The target is a bAvd-like domain-containing protein: MNIKSSPKLSQIAIKIMSAYTYWSDLTRFIPKMRRYSLGIKIDTSFSDLIELISIAQFSTGERRVDALGRAITKNDVLKFLLYSLQELGGMEMKKFLDLSEKLEEIGQMLYGWKNQAQKQTAQMIK

The starting binder is a nanobody, numbered sequentially rather than by an antibody scheme: QVQLVESGGGSVQAGGSLRLSCAASGVTFNIFSMGWFRQAPGKQREFVAAIKGRNGKTYYADSVKGRFTITRDNAKNTMYLQMDSLKPEDTAVYYCNAQAFGDPGRLRSYWGQGTQVTVSS

A model of the two together, with the target as the first chain:
């Protein structure tokens, strides 16, 4: 598969992998009671986000817009799951704040890409 | 929507003290934490301190423990950072941060514009 995608895909994918790598390095420090429940859900949410970006890359029109919308939702849910983990004592405050900011930036990029995809889709329908 | 305004920055000699303030306005009842980050030229922004809105629990970077104290005045929606025993390596732009639930329950990060702290030897 040749991914001669826009620069936006490469930038978003890099940011997502940076956040996921940061998370992955923390998992061994999560208490076992949280690691195999909330921790797994957070990890799955990161991989789902990567999957949605891949779908957006290979799609156009309404399908791309839909995949980006789902990615934005997943990103927001991910921030909330990390907040919940921190509240339950499973994550250090510094680490939560670092991850939350990484996901905030990703969310802004996803929103911008969705808006651009919506404009392109409207132009195609004309 | 949360707006943050920092104040209290300035220049001091090593060993001196400064007190930073961060006033929060807008929809502030949903703020669950406030904190300070700093960024020196050419370096990445780093965590300094945070305080939870609900229980007042405080958190500090290792580099500032014992020297900096974060407090909150709930009536004024204002957070303070007392910085004592300042060192030249504390020189940076200090940013106020708030983590709050937005509508409809999305978690949002809000930042002030920053205030300069300069510590000369």
């Amino acid at each position: 598969m040749n991914i001669k995608s826009s620069p936006k895909l490469s930038q978003i994918a890099i940011k997502i992998m940076s956040a996921y790598t940061y998370w992955s390095d923390l998992t061994r420090f999560i208490p076992k009671m949280r690691r195999y429940s909330l921790g797994i859900k957070i990890d799955t949410s990161f991989s789902d986000l990567i999957e949605l970006i891949s779908i957006a890359q290979f799609s156009t029109g309404e399908r791309r817009v839909d995949a980006l919308g789902r990615a934005i939702t997943k990103n927001d849910v991910l921030k909330f799951l990390l907040y919940s983990l921190q509240e339950l004592g499973g994550m250090e405050m510094k680490k939560f704040l670092d991850l939350s900011e990484k996901l905030e930036e990703i969310g802004q990029m996803l929103y911008g890409w969705k808006n651009q995809a919506q404009k392109q889709t409207a132009q195609m329908i004309k | 929507q949360v707006q943050l305004v920092e104040s209290g920055g300035g220049s001091v000699q090593a060993g001196g003290s400064l007190r930073l303030s961060c006033a929060a306005s807008g929809v502030t009842f949903n703020i669950f934490s406030m904190g300070w980050f700093r960024q020196a030229p050419g370096k990445q922004r780093e965590f300094v301190a945070a305080i939870k809105g609900r229980n007042g629990k405080t958190y500090y970077a290792d580099s500032v423990k014992g020297r900096f104290t974060i407090t909150r005045d709930n009536a004024k929606n204002t957070m303070y950072l007392q910085m004592d025993s300042l060192k030249p390596e504390d020189t940076a732009v200090y940013y106020c941060n708030a983590q709050a639930f937005g509508d409809p329950g999305r978690l949002r990060s809000y930042w002030g514009q920053g205030t300069q702290v300069t510590v000369s030897s």

All structures and binding outcomes here are computed predictions, not measurements.

## Variant 1: L107S/S109K

Once L107S/S109K is introduced, the predicted interaction with the target weakens sharply. In the starting binder's CDR3, Leu107 rests against the target's Lys79 and Phe96 and makes a backbone hydrogen bond to Lys79. Ser109 hydrogen-bonds to target Glu101 and lies against Glu104.

The variant cannot be placed reliably on the target. Losing leucine's nonpolar bulk or crowding a long lysine into serine's place could each be responsible. The starting design remains the template, the best design so far and the basis for the next variant.

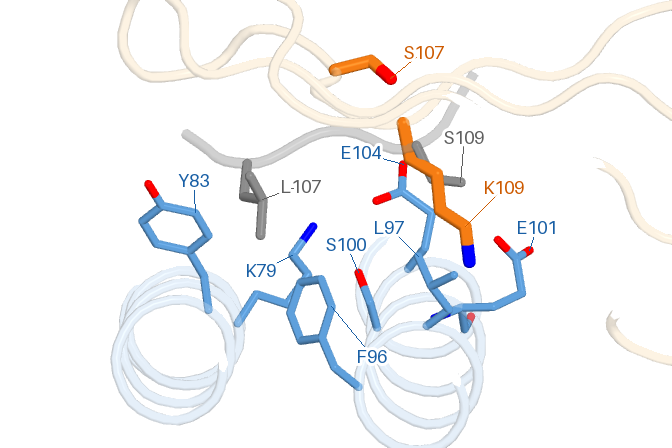
L107S/S109K laid onto the starting pose near target Lys79, Phe96, Glu101 and Glu104, with old side chains in gray, new ones in orange and target residues in blue. The close-ups each come from a single predicted structure, whose polar contacts are dashed; some don't hold up in repeat predictions, and the text doesn't count them.

## Variant 2: R54E

The bottom line on R54E is poorer predicted binding. Neither arginine nor glutamate at this CDR2 position holds a lasting contact with the target, though elsewhere the binder's Ser109 loses its hydrogen bond to target Glu101. A negative charge near the target's Glu87 may be unfavorable, but no direct contact explains the result. Arg54 stays.

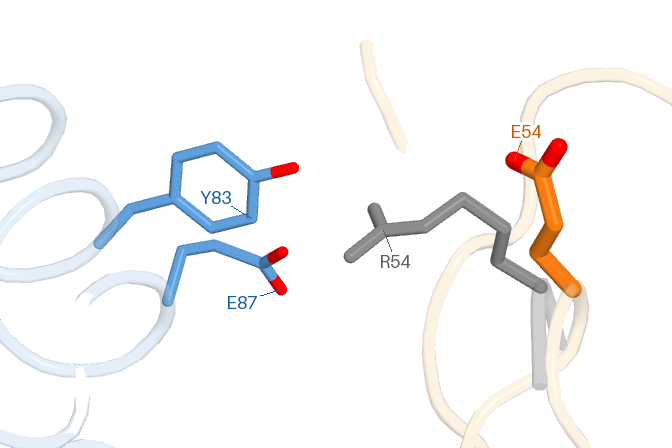
R54E, shown with target Tyr83 and Glu87.

## Variant 3: Y59A

With Y59A, modelled target engagement is reduced relative to the template. Tyr59 in CDR2 leans on the target's Met93. Alanine still reaches it, but presumably covers less of that nonpolar side chain than an aromatic ring does. The salt bridge from binder Arg108 to target Glu104 also disappears, and the substitution is dropped.

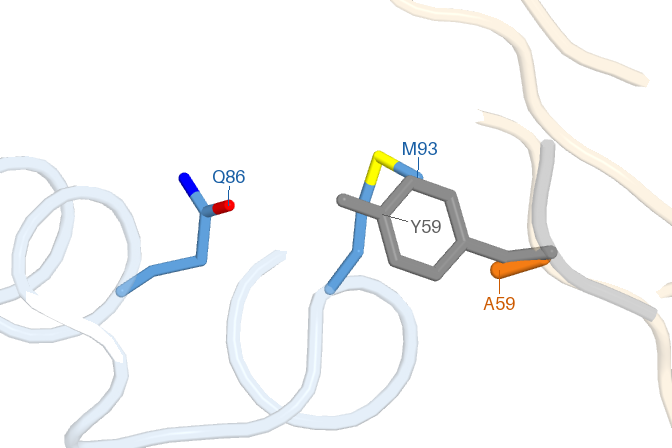
Y59A beside target Gln86 and Met93.

## Variant 4: R54S/R108N

Relative to the template, R54S/R108N makes the predicted interaction much weaker. The binder's Arg54 has no stable partner at this stage, whereas Arg108 in CDR3 pairs with target Glu104. Neutral asparagine cannot form that salt bridge, which is a plausible cause. With no trustworthy pose and both arginines changed together, however, the blame cannot be assigned. Both arginines are retained.

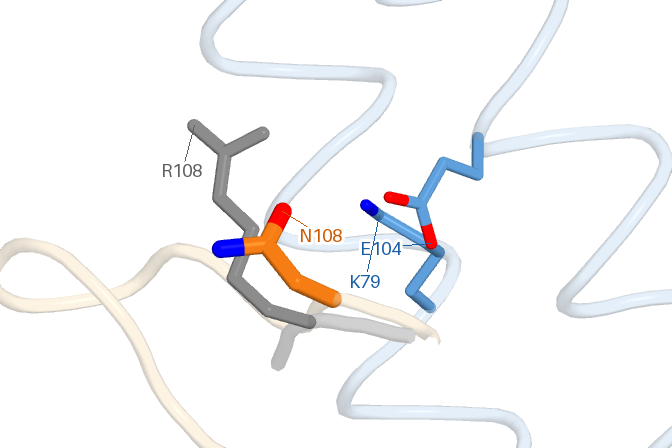
The R108N substitution, with target Lys79 and Glu104.

## Variant 5: Q99H/G102L

The computed effect of Q99H/G102L on binding is positive. In CDR3, His99 does what glutamine did, touching target Leu97 and hydrogen-bonding to Ser100, but with a more rigid ring. Binder position 102 makes no persistent contact as either glycine or leucine.

The differences appear around them. Binder Arg108 gains a salt bridge to target Asp76 as Arg106 gives one up, and binder Phe32 replaces Ala50 against target Met93. The binder's Ser109 adds a backbone hydrogen bond to target Glu104, while its Leu107 stops pressing on target Lys79. The loop may be settling into a better fit, though neither substitution can be credited alone. This variant becomes the template.

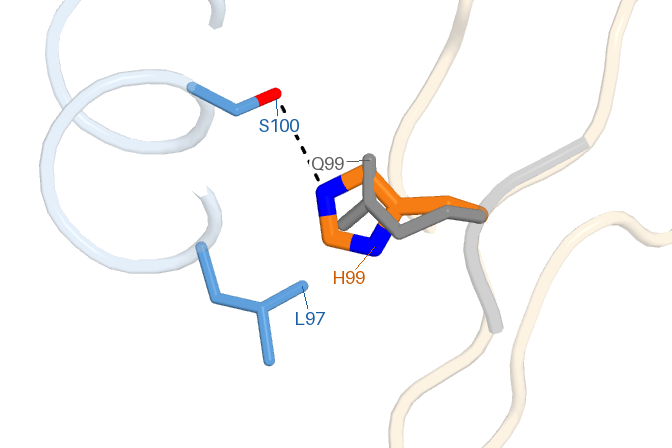
Q99H next to target Leu97 and Ser100.

## Variant 6: G105F

Once G105F is introduced, the modelled interaction strengthens. Gly105 in CDR3 only grazes the target's Asp76 and Phe80, whereas phenylalanine settles against Phe80. The likely benefit is that its ring buries aromatic surface that glycine, with no side chain, leaves uncovered. Phe105 joins the template.

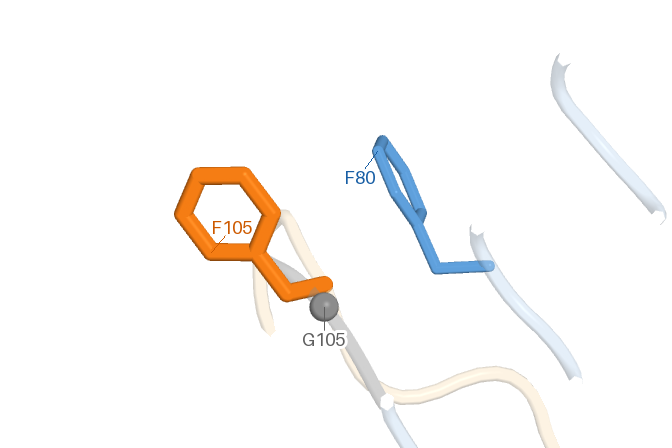
G105F and the target's Phe80.

## Variant 7: F101L

For F101L, the prediction is much poorer binding. Phe101 in CDR3 spans target Phe80 and Tyr83, while leucine keeps Phe80 and lets go of Tyr83. Among other shifts, the binder loses Ser109's backbone hydrogen bond to target Glu104, along with a salt bridge that its Arg54 now makes to target Glu87 in the template. Being hydrophobic seems insufficient here without the breadth of a ring. Phe101 stays.

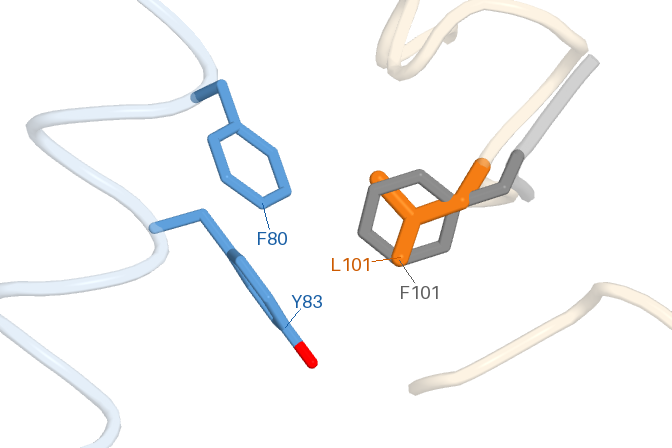
F101L with target Phe80 and Tyr83.

## Variant 8: K52R

K52R reduces predicted target engagement compared with the template. Lys52 in CDR2 forms a salt bridge with the target's Glu87, hydrogen-bonds to its Gln86 and lies along its Met93. Arginine preserves the salt bridge and the packing but misses Gln86, suggesting that its broader tip fits less well in this setting. The template keeps lysine.

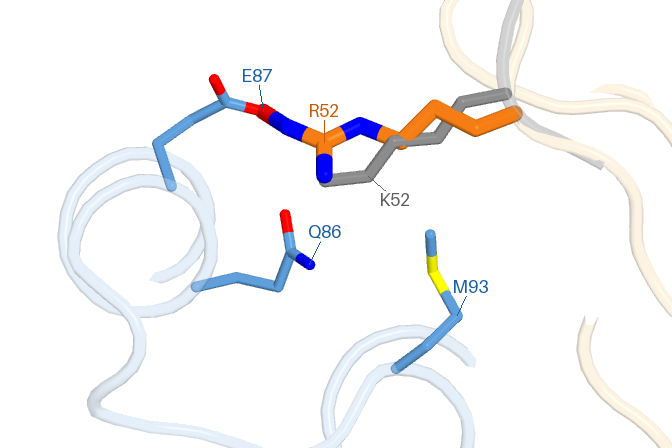
K52R among target Gln86, Glu87 and Met93.

## Variant 9: F101H

Relative to the template, F101H makes the computed interaction far weaker. Histidine holds on to target Tyr83 but loses Phe80, the reverse of what leucine did. Together, these variants suggest that binder position 101 needs a large nonpolar ring that reaches both aromatic residues. Histidine is smaller and more polar, and it is not carried forward.

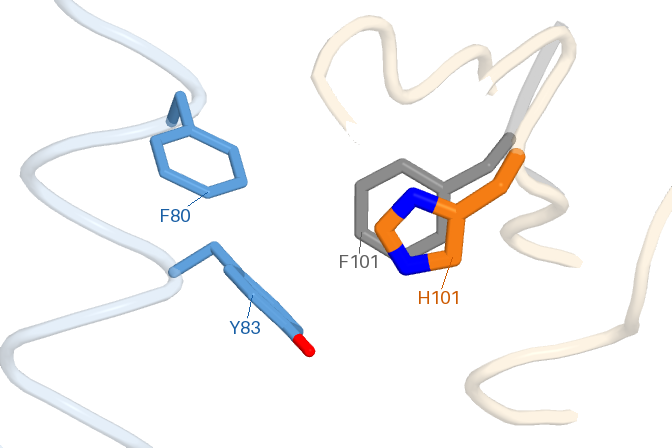
F101H with target Phe80 and Tyr83.

## Variant 10: F32R/F105L

The predicted effect of F32R/F105L on binding is strongly negative. Phe32 in CDR1 covers a hydrophobic patch formed by target Tyr83, Met93 and Phe96, of which arginine retains only Tyr83. Binder Leu105 still meets target Phe80, though without an aromatic face.

Other losses include the Arg54 salt bridge to target Glu87 and the Ser109 hydrogen bond to target Glu101. Uncovering the patch could explain much of the drop, but the smaller side chain at 105 may contribute too. The template is unchanged.

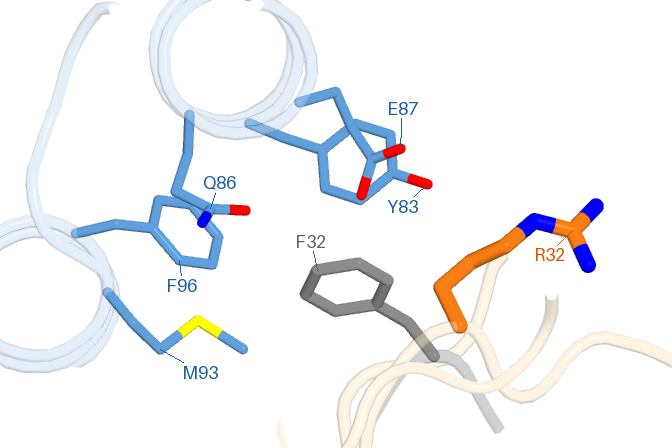
F32R, shown with target Tyr83, Glu87, Met93 and Phe96.

## Variant 11: F32R/S33I

With F32R/S33I in place, the interaction is predicted to strengthen. Binder Arg32 again touches only target Tyr83, but now its neighbor fills in. Where Ser33 merely brushed target Met93 and Leu97, the branched, nonpolar Ile33 sits against Tyr83, Met93 and Phe96. Binder His99 also picks up target Phe96, while binder Leu107 moves from that residue to Tyr83.

The patch apparently needs a hydrophobic cover, which can come from either CDR1 position. Variant 10 also changed position 105, so the comparison does not isolate Ile33. Both substitutions enter the template.

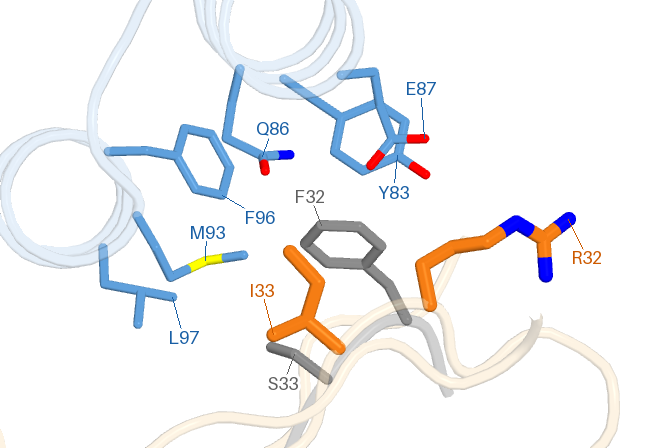
F32R/S33I facing target Tyr83, Met93, Phe96 and Leu97.

## Variant 12: L107I/S109T

The upshot of L107I/S109T is poorer expected binding. Ile107 preserves leucine's backbone hydrogen bond to target Lys79 and its contact with Tyr83. Thr109 stays against target Glu104, but trades serine's hydrogen bonds to Glu101 and Glu104 for a bond to Ser100.

In the binder's framework, Trp111 also loses its hydrogen bond to target Glu101, although Arg45 gains a salt bridge there. Branching close to the backbone may disturb this polar network, even though both substitutions look conservative. Neither is kept.

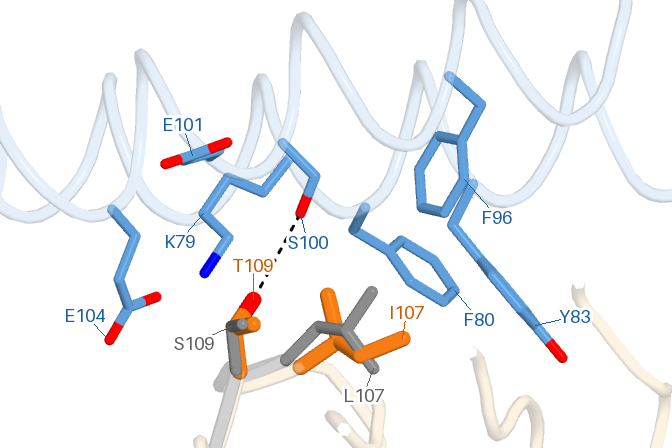
L107I/S109T with target Lys79, Tyr83, Ser100, Glu101 and Glu104.

## Variant 13: K52M/R108H

Modelled engagement with K52M/R108H falls below that of the template. Met52 lies against target Glu87 and Met93 but cannot reproduce lysine's salt bridge. His108 hydrogen-bonds to target Glu104, giving up arginine's salt bridge to Asp76 along with its uncomfortable closeness to the positive Lys79. The lost charge pairs probably outweigh any relief from repulsion, though their shares are unknown. The template stands.

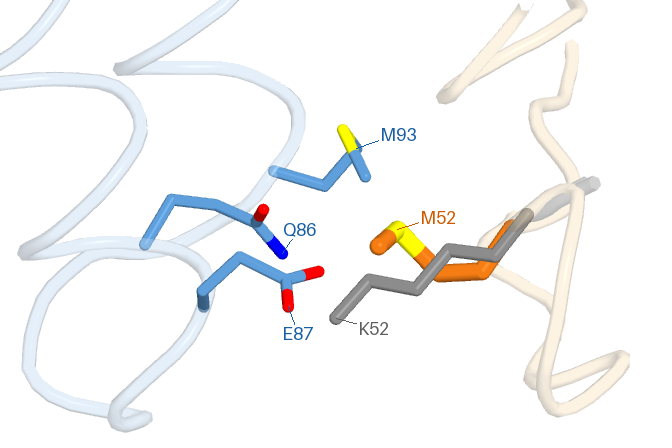
K52M near target Gln86, Glu87 and Met93.

## Variant 14: K52Y/L107F

Compared with the template, K52Y/L107F makes predicted binding much weaker. Tyr52 touches and hydrogen-bonds to target Glu87, but the salt bridge and the Met93 contact are gone. Phe107 reaches target Phe96 as well as Tyr83, yet loses the backbone hydrogen bond to Lys79.

Nearby, binder Ser109 loses its hydrogen bond to target Glu101 and its packing against Glu104. The larger ring may displace this stretch of CDR3, but either substitution could drive the decline. Both are discarded.

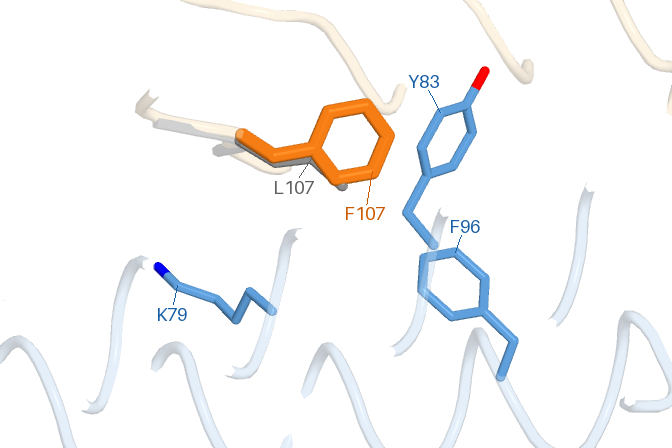
L107F beside target Lys79, Tyr83 and Phe96.

## Variant 15: K52R on the current template

The computed effect of K52R on binding is roughly neutral this time. In the current template, Lys52 contacts target Glu87 and Met93 but no longer bonds to Gln86. Arginine keeps the Glu87 salt bridge and adds hydrogen bonding to Gln86, including its backbone, while leaving Met93.

These changes may cancel out, and the contrast with variant 8 suggests that a substitution's value depends on its surroundings. Lys52 stays.

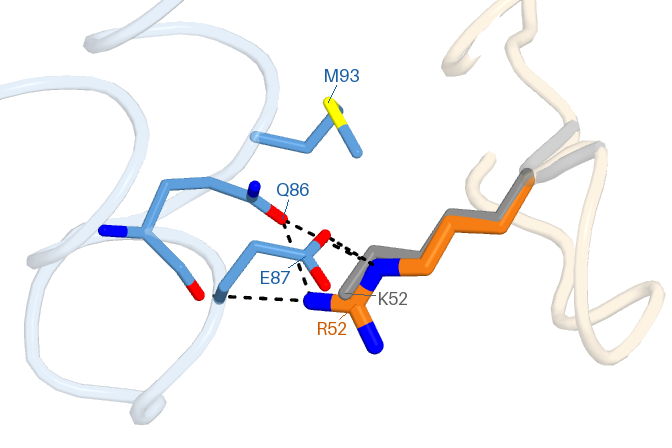
K52R on the current template, with target Gln86, Glu87 and Met93.

## What this target wants

The best design overall is variant 11, which carries F32R/S33I/Q99H/G102L/G105F. It has a confidently modelled interface and is predicted to bind far better than the starting nanobody.

Its sequence is: QVQLVESGGGSVQAGGSLRLSCAASGVTFNIRIMGWFRQAPGKQREFVAAIKGRNGKTYYADSVKGRFTITRDNAKNTMYLQMDSLKPEDTAVYYCNAHAFLDPFRLRSYWGQGTQVTVSS

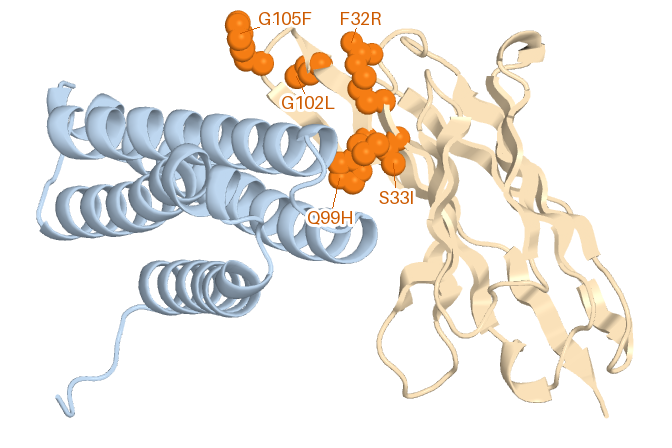
The whole final complex, with the target in pale blue, the binder in pale orange and side chains that differ from the start as orange spheres.

The predictions favor broad hydrophobic coverage of the target's helices. That means phenylalanine at binder position 101 to span target Phe80 and Tyr83, another at 105 against Phe80, and a nonpolar CDR1 side chain such as Ile33 over target Tyr83, Met93 and Phe96. The binder's Tyr59 adds cover on target Met93, while its Phe37, Phe47 and His99 gather around target Leu97.

Around this core, they favor positive charges at binder positions 52 and 108, facing target Glu87 and Asp76. They also favor keeping the binder's Leu107, small Ser109 and Trp111, which between them hydrogen-bond to target Lys79, Glu101 and Glu104.

The changes to avoid, by these predictions, are smaller side chains at binder positions 59 and 101 and glutamate at 54. On the less direct evidence of paired substitutions, the same goes for removing the charge at 52 or 108, reshaping 107 and 109, or leaving the patch under CDR1 uncovered.